# Fitting a nanobody to a DUF2577 domain-containing protein

This site on a DUF2577 domain-containing protein posed a problem of mixed chemistry. Its loops and strands placed glutamate, aspartate and lysine beside alanine, proline and leucine, so a binder had to cover nonpolar surface without leaving buried charges unpartnered. All structures and binding effects described here were computed, not measured.

Target sequence: MQNDYNMIANLIKNMAVNAVDATVPVTILTGKVISEAPLQIALDSKMIIPEERIKLTKNTSDWTAEISVDHITENRSGGGGYALFESHNHEYKGRKKFLIHNALKVGDEVWLIRETGGQRFIAFDRVYNPNTGCTTK

Starting nanobody: QVQLQESGGGLVQPGGSLRLSCAASGFTVDDYAMFWVRQAPGEGREWVSTIWWGTDETTYADSVKGRFTIARDNVKNTLYLLMDSLKSDDTAVYYCARRGLPEDQRSYWGQGTQVTVSS

Co-folded model of the target and the binder:
């Protein structure tokens, strides 16, 4: 009698979990890029996400940035800052375009959001470890 | 206008070599990641190799690593694929490609060139 109730309760719980899982709720995953063109990201050795199911962001694609530059060659301004490699400071005023090369490469580990329904994935950024763990700030 | 035109395909015996070319116009090949992709009959497109912008960095699919070499000539604005030790499994139409920018969302492909490896 008591074992029969426990078995029925477990069956009901399993059916409820299966019903929720069938909706394919949104989740966060990691994957690894295994092909650069067409883009393919592997979740494991058996599940490969094809390019048509991957949405990219500016963090995971090439894109054009427009940067306003007020060219001051003196250190006083600390002018452009992040455009350290733009040696053309003397002649740069106004809006400049730069191609930002963030396209995914084979071997990149990426953060993925699986959209509700499981049909689409957002590859929104690389798993980023710039110092590989040893530097503290 | 971005255009890509492949050439250099043909019939070759196993163990043979070919050099594929991809003439590009409308952009500078040095400014973009460029790709070789192949499609065997009845199969999806398979990535072969990448040469990354402004560097000598190259990557290869495991199936071609050590046998194929991707290169570019910035003077001729041309992408190359040097194929050595060809196998029957390398039989496919070979495409060169460039990804589009996010604002236009289009990839650019050539028409393809047929490579057939058979004895």
């Amino acid at each position: 009698m008591q074992n029969d109730y426990n078995m029925i309760a477990n069956l009901i719980k399993n059916m409820a979990v299966n019903a929720v899982d069938a909706t394919v709720p949104v989740t966060i995953l990691t994957g690894k890029v295994i092909s650069e063109a067409p883009l393919q990201i592997a979740l494991d050795s058996k599940m490969i996400i094809p390019e048509e199911r991957i949405k990219l962001t500016k963090n995971t694609s090439d894109w054009t940035a427009e940067i306003s530059v007020d060219h001051i060659t003196e250190n006083r301004s600390g002018g452009g800052g992040y455009a350290l490699f733009e040696s053309h400071n003397h002649e740069y005023k106004g809006r400049k375009k730069f191609l930002i090369h963030n396209a995914l490469k084979v071997g990149d580990e990426v953060w993925l959001i699986r959209e509700t329904g499981g049909q689409r994935f957002i590859a929104f950024d690389r798993v980023y470890n710039p110092n590989t763990g040893c530097t503290t700030k | 206008q971005v255009q890509l035109q492949e050439s250099g395909g043909g019939l070759v015996q196993p163990g043979g070599s070919l050099r594929l070319s991809c003439a590009a116009s409308g952009f500078t090949v040095d400014d973009y990641a460029m790709f070789w992709v192949r499609q065997a009959p009845g199969e999806g497109r398979e990535w072969v190799s990448t040469i990354w912008w402004g560097t000598d960095e190259t990557t290869y699919a495991d199936s071609v690593k050590g046998r194929f070499t991707i290169a570019r000539d910035n003077v001729k604005n041309t992408l190359y694929l040097l194929m050595d030790s060809l196998k029957s499994d390398d039989t496919a139409v070979y495409y060169c490609a460039r990804r589009g920018l996010p604002e236009d969302q289009r990839s650019y492909w050539g028409q393809g060139t047929q490579v057939t490896v058979s004895s």

Numbering runs sequentially along each chain and follows no antibody scheme. Residues belong to the nanobody unless identified as the target's. Each step was compared with the baseline, the best design up to that point.

## The polar contacts and their neighbours

Introduced into the starting nanobody in step 1, E57V+R99I was a large setback for predicted binding. E57 in CDR2 had formed a salt bridge with target K105, while R99 in CDR3 had paired with target E51 and hydrogen-bonded to the backbone of target E36. Hydrocarbon side chains can do neither job, which may explain why the variant could not be placed reliably.

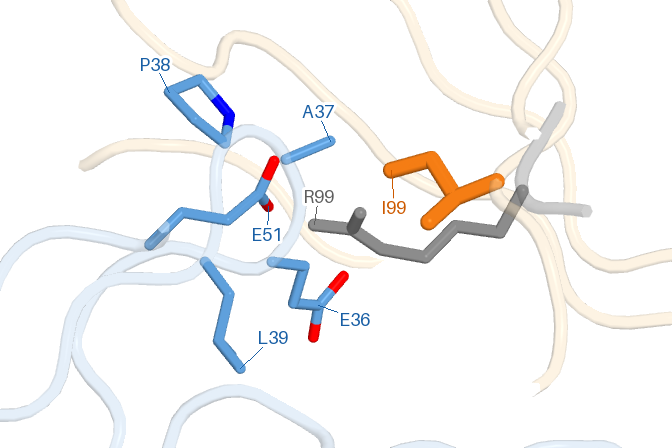
R99I is laid onto the starting pose near target E36 and E51, with the old side chain gray, the new one orange and target residues blue. These views use one predicted model apiece and draw its polar contacts as dashes; the text counts only contacts that most of the models share.

In step 2, T50D+W53Y shifted modelled binding sharply for the worse, leaving no dependable pose. In CDR2, T50 had hydrogen-bonded to target E36, and W53 had both rested on and hydrogen-bonded to target H101. An aspartate beside a glutamate could be repulsive, although the pair of mutations left the cause open.

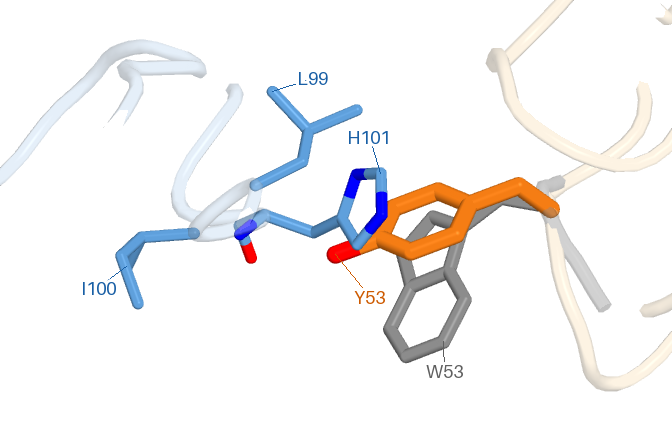
W53Y is laid onto the starting pose beside target L99, I100 and H101.

The modelled complex in step 3 suggested that F35S+T59Y greatly loosened binding. F35 in CDR1 had covered target E36 and A37, and T59 in CDR2 had hydrogen-bonded to that same glutamate. One side chain shrank as the other grew, and the resulting pose was too uncertain to interpret.

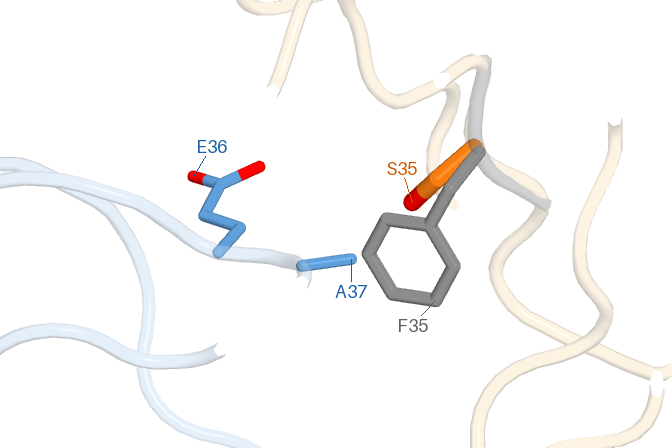
F35S is laid onto the starting pose beside target E36 and A37.

## The CDR3 loop

Step 4 put P102G+Q105M on the binder, and predicted binding rose. P102 had rested against target D62 and W63, whereas glycine made a backbone-to-backbone hydrogen bond with target D62. Q105 had lacked a steady partner, but methionine reached target L56. Elsewhere, D31 gained a backbone hydrogen bond to target H101, and framework W47 lost its own to target A37. A freer backbone, added nonpolar contact or both may have helped, and the pair was carried forward.

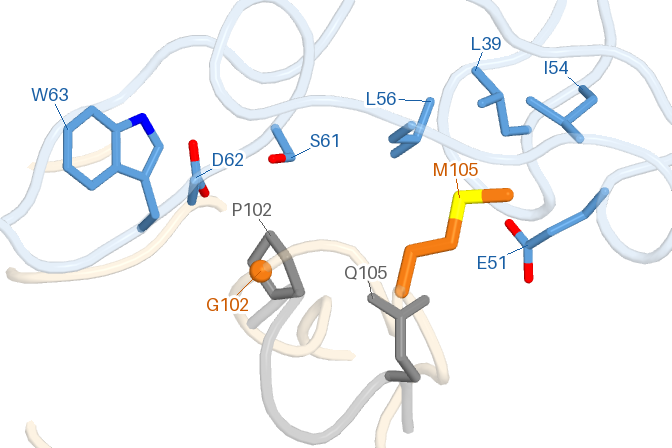
P102G+Q105M is shown near target L56, D62 and W63, with the earlier binder laid onto the variant's pose.

Under R99K in step 5, computed affinity went down. Lysine kept both the salt bridge to target E51 and the hydrogen bond to the backbone of target E36, so the contacts did not explain the loss. Arginine's broader charged group may have served both partners with better geometry.

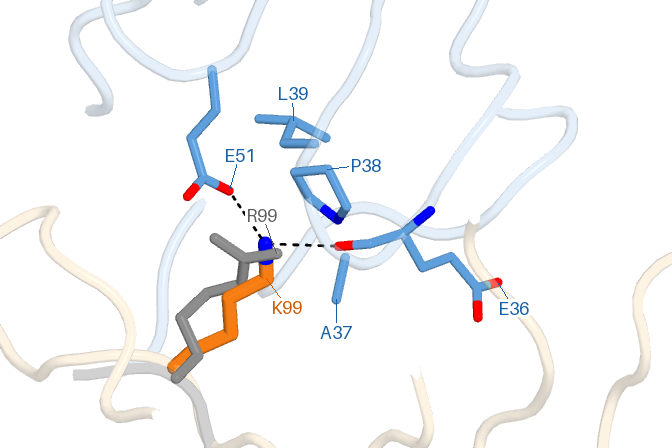
R99K is shown beside target E36 and E51.

Introduced in step 6, S107L improved predicted binding and joined the baseline. Serine had only grazed target E51, whereas leucine settled against target A37, and L101 gained contact with target L99. The larger nonpolar side chain probably covered surface that serine had left exposed.

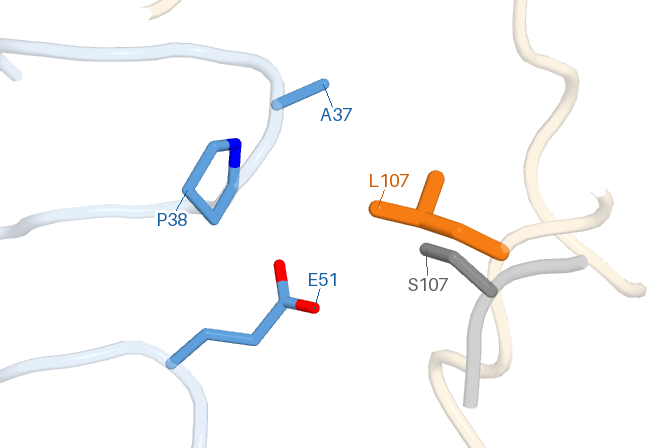
S107L is shown with target A37, P38 and E51.

When placed in the baseline in step 7, W53A+M105L shifted modelled binding favorably, and both mutations were kept. Alanine gave up tryptophan's packing against target H101, retaining only faint contact there and with target L99. M105 had by then lain against target L39, E51, I54 and L56, while leucine met target L56 and S61. L107 also spread onto target P38 and E51. CDR3 may have seated better, but neither mutation could be credited alone.

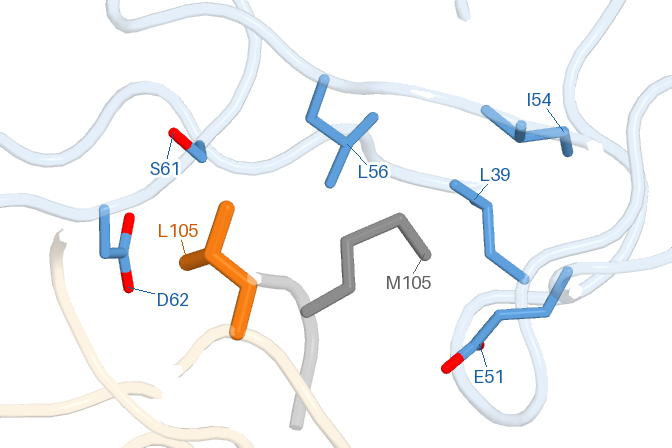
M105L is shown among target L39, E51, I54, L56 and S61.

## CDR1 and the surface around target A37

The model in step 8 suggested that F35Y left binding essentially unchanged, and F35 stayed. Both rings lay against target E36 and A37, and the added hydroxyl found no evident partner.

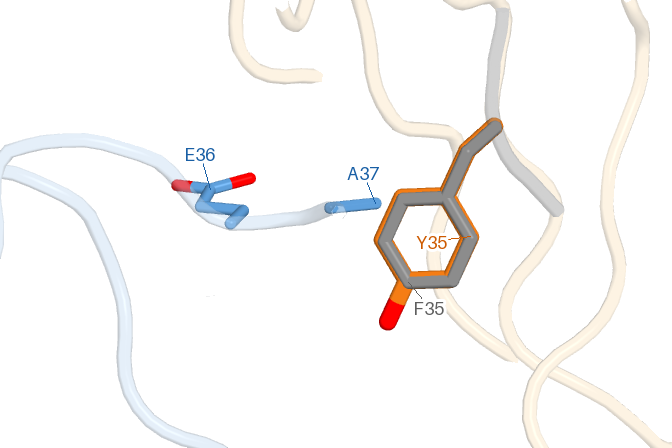
F35Y is shown against target E36 and A37.

Step 9 put A33V on the binder, and predicted binding fell. Either residue only brushed target D62, but L107 lost its packing against target P38 and E51. The branched side chain may have nudged the nanobody enough to disturb CDR3.

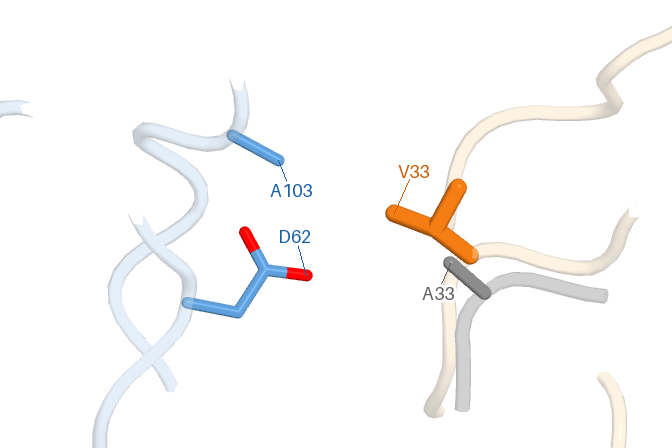
A33V is shown near target D62 and A103.

Under A33Y+L107W in step 10, expected affinity dropped steeply, and no trustworthy pose emerged. A33 had scarcely reached target D62, while L107 had fitted against target A37, P38 and E51. Either large ring could have crowded the interface.

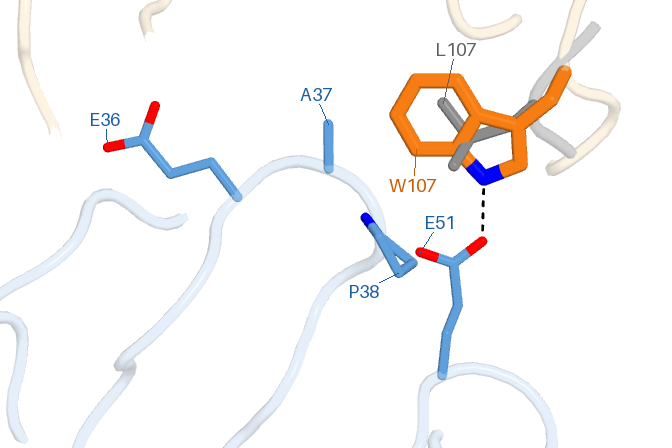
L107W is shown with target E36, A37, P38 and E51.

Introduced alone in step 11, F35S was neutral for predicted binding and was not kept. Serine traded the ring's packing against target E36 and A37 for a glancing contact with the latter. Meanwhile, T55 met target H101 and L107 drew away from target E51. This tolerance pointed toward T59Y, or the combination, as the trouble in step 3, although the baseline had since changed.

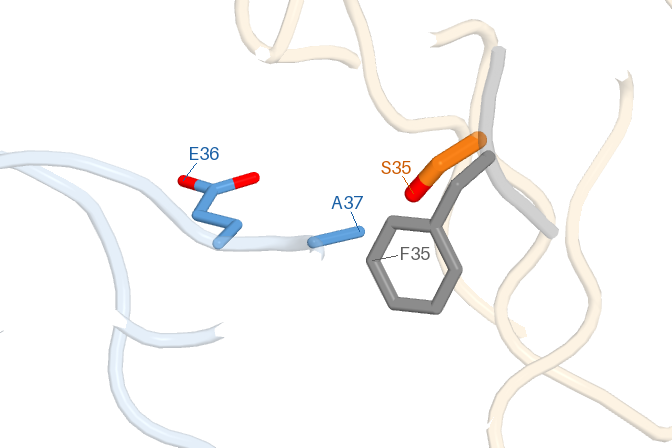
F35S is shown beside target E36 and A37.

## CDR2 and target E36

When placed in the baseline in step 12, T59A shifted computed binding unfavorably. Alanine hardly reached target E36 and could not replace threonine's hydrogen bond, and W52 lost contact with target A103. A carboxylate shielded from water generally needs hydrogen-bond donors, so removing one was a plausible cost.

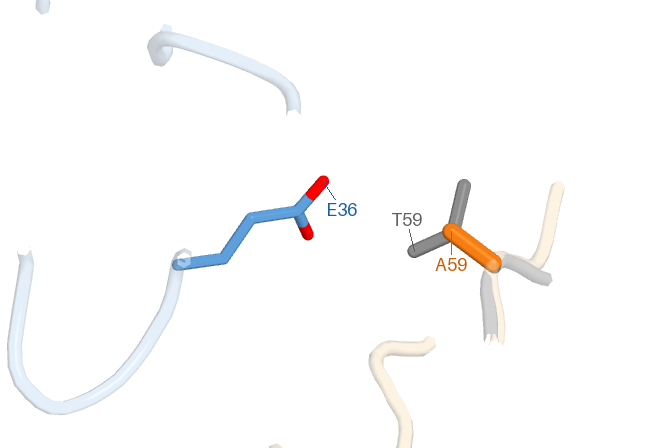
T59A is shown next to target E36.

The modelled complex in step 13 suggested that W52R did not appreciably change binding, so W52 remained. Tryptophan had lain across target E36, A103 and K105. Arginine formed a salt bridge with target E36 and still leaned on target K105, bringing like charges together. The attraction may have been offset by that repulsion and the lost ring packing.

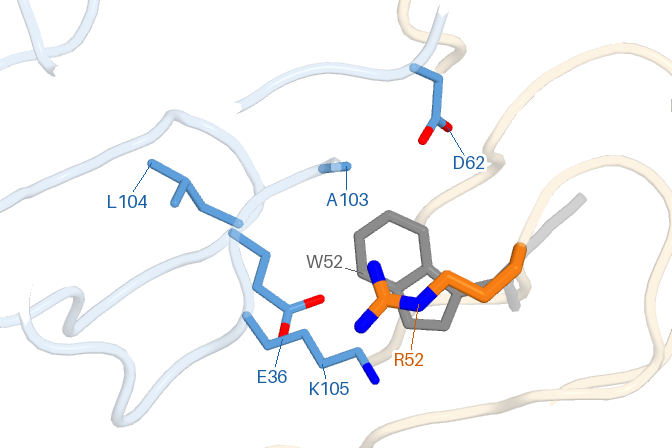
W52R is shown among target E36, A103 and K105.

## CDR3 and the surface from target E51 to D62

Step 14 put L105Y+L107E on the binder, and predicted binding fell far below the baseline. Tyrosine only skimmed target I54 and L56, where leucine had packed against target L56 and S61. Glutamate gave up leucine's fit against target A37, P38 and E51 and brought a negative charge close to that acidic residue. Lost packing and repulsion were both plausible causes.

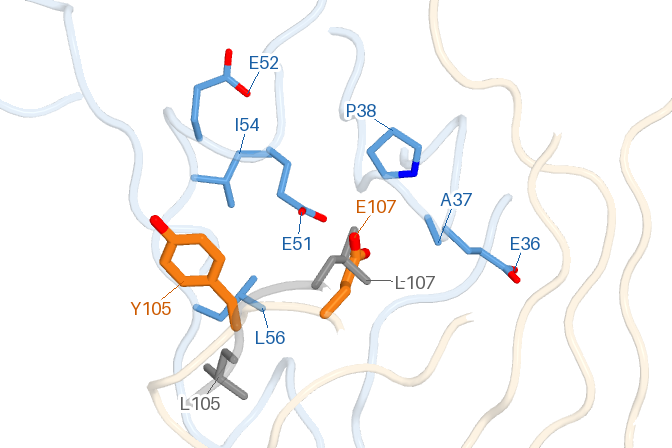
L105Y+L107E is shown with target A37, P38, E51, I54 and L56.

Under T59N+G102L in step 15, computed affinity held steady, and neither mutation was adopted. Asparagine preserved the hydrogen bond to target E36 and also packed against it. G102 had by then only grazed target D62 and W63, whereas leucine met target T57 and K58 and made a backbone hydrogen bond with target D62. L101 lost contact with target L99, perhaps cancelling these gains.

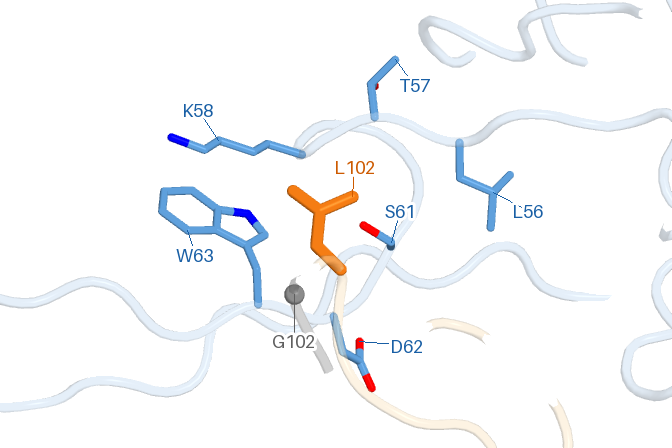
G102L is shown near target T57, K58, D62 and W63.

Introduced in step 16, L105V was a neutral change for predicted binding, and leucine stayed. The shorter valine lost contact with target S61 and only just reached target L56, suggesting that leucine's full length was not essential.

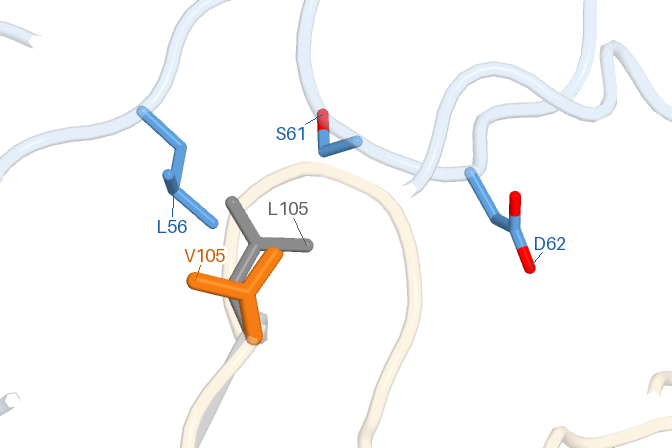
L105V is shown beside target L56, S61 and D62.

When placed in the baseline in step 17, A53S+L107H shifted modelled binding strongly for the worse. Serine made a hydrogen bond to target H101, which alanine had merely brushed. Histidine, however, replaced leucine's packing with faint contacts to target E36, A37 and E51. R99 lost its salt bridge and met target A103, L105 exchanged target S61 for target E51, and L101 left target L99. These changes suggested an unseated CDR3, although neither mutation was tested alone.

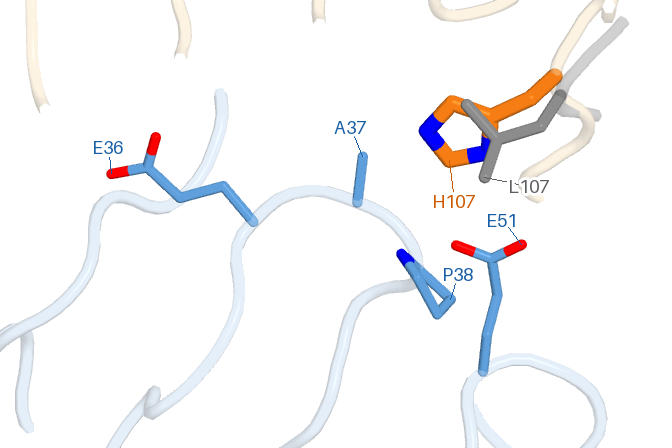
L107H is shown with target E36, A37, P38 and E51.

## The whole interface

The best design was the one from step 7, carrying W53A+P102G+Q105L+S107L relative to the start. Its predicted binding was far better than the starting nanobody's, and its interface was modelled with moderate confidence.

Final nanobody: QVQLQESGGGLVQPGGSLRLSCAASGFTVDDYAMFWVRQAPGEGREWVSTIWAGTDETTYADSVKGRFTIARDNVKNTLYLLMDSLKSDDTAVYYCARRGLGEDLRLYWGQGTQVTVSS

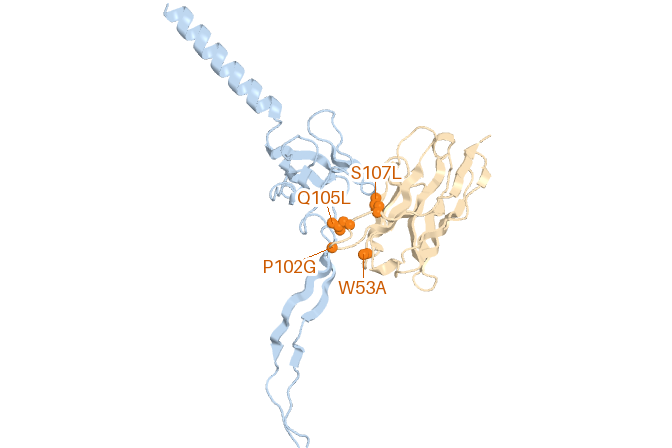
The final complex is shown with the target pale blue, the binder pale orange and side chains that differ from the start as orange spheres.

The predictions favored a polar centre that gave the target's charges partners. T50 and T59 hydrogen-bonded to target E36, E57 paired with target K105, and R99 paired with target E51. Single mutations supported a hydrogen-bonding side chain at binder position 59 and arginine over lysine at 99, while the evidence for T50 and E57 came only from paired changes. Framework V37 and W47 packed around target A37 but were never varied.

Beside that centre, the predictions favored aliphatic side chains in CDR3: leucine at 107 against target A37 and P38, and leucine or valine at 105 near target L56. Binder positions 35, 52 and 102 tolerated quite different residues, and 53 did not need a large ring. The changes to avoid were those that removed polar partners, brought acids near target E36 or E51, enlarged A33, or replaced L107 with a polar or bulky aromatic residue, though most of these warnings rested on pairs of mutations.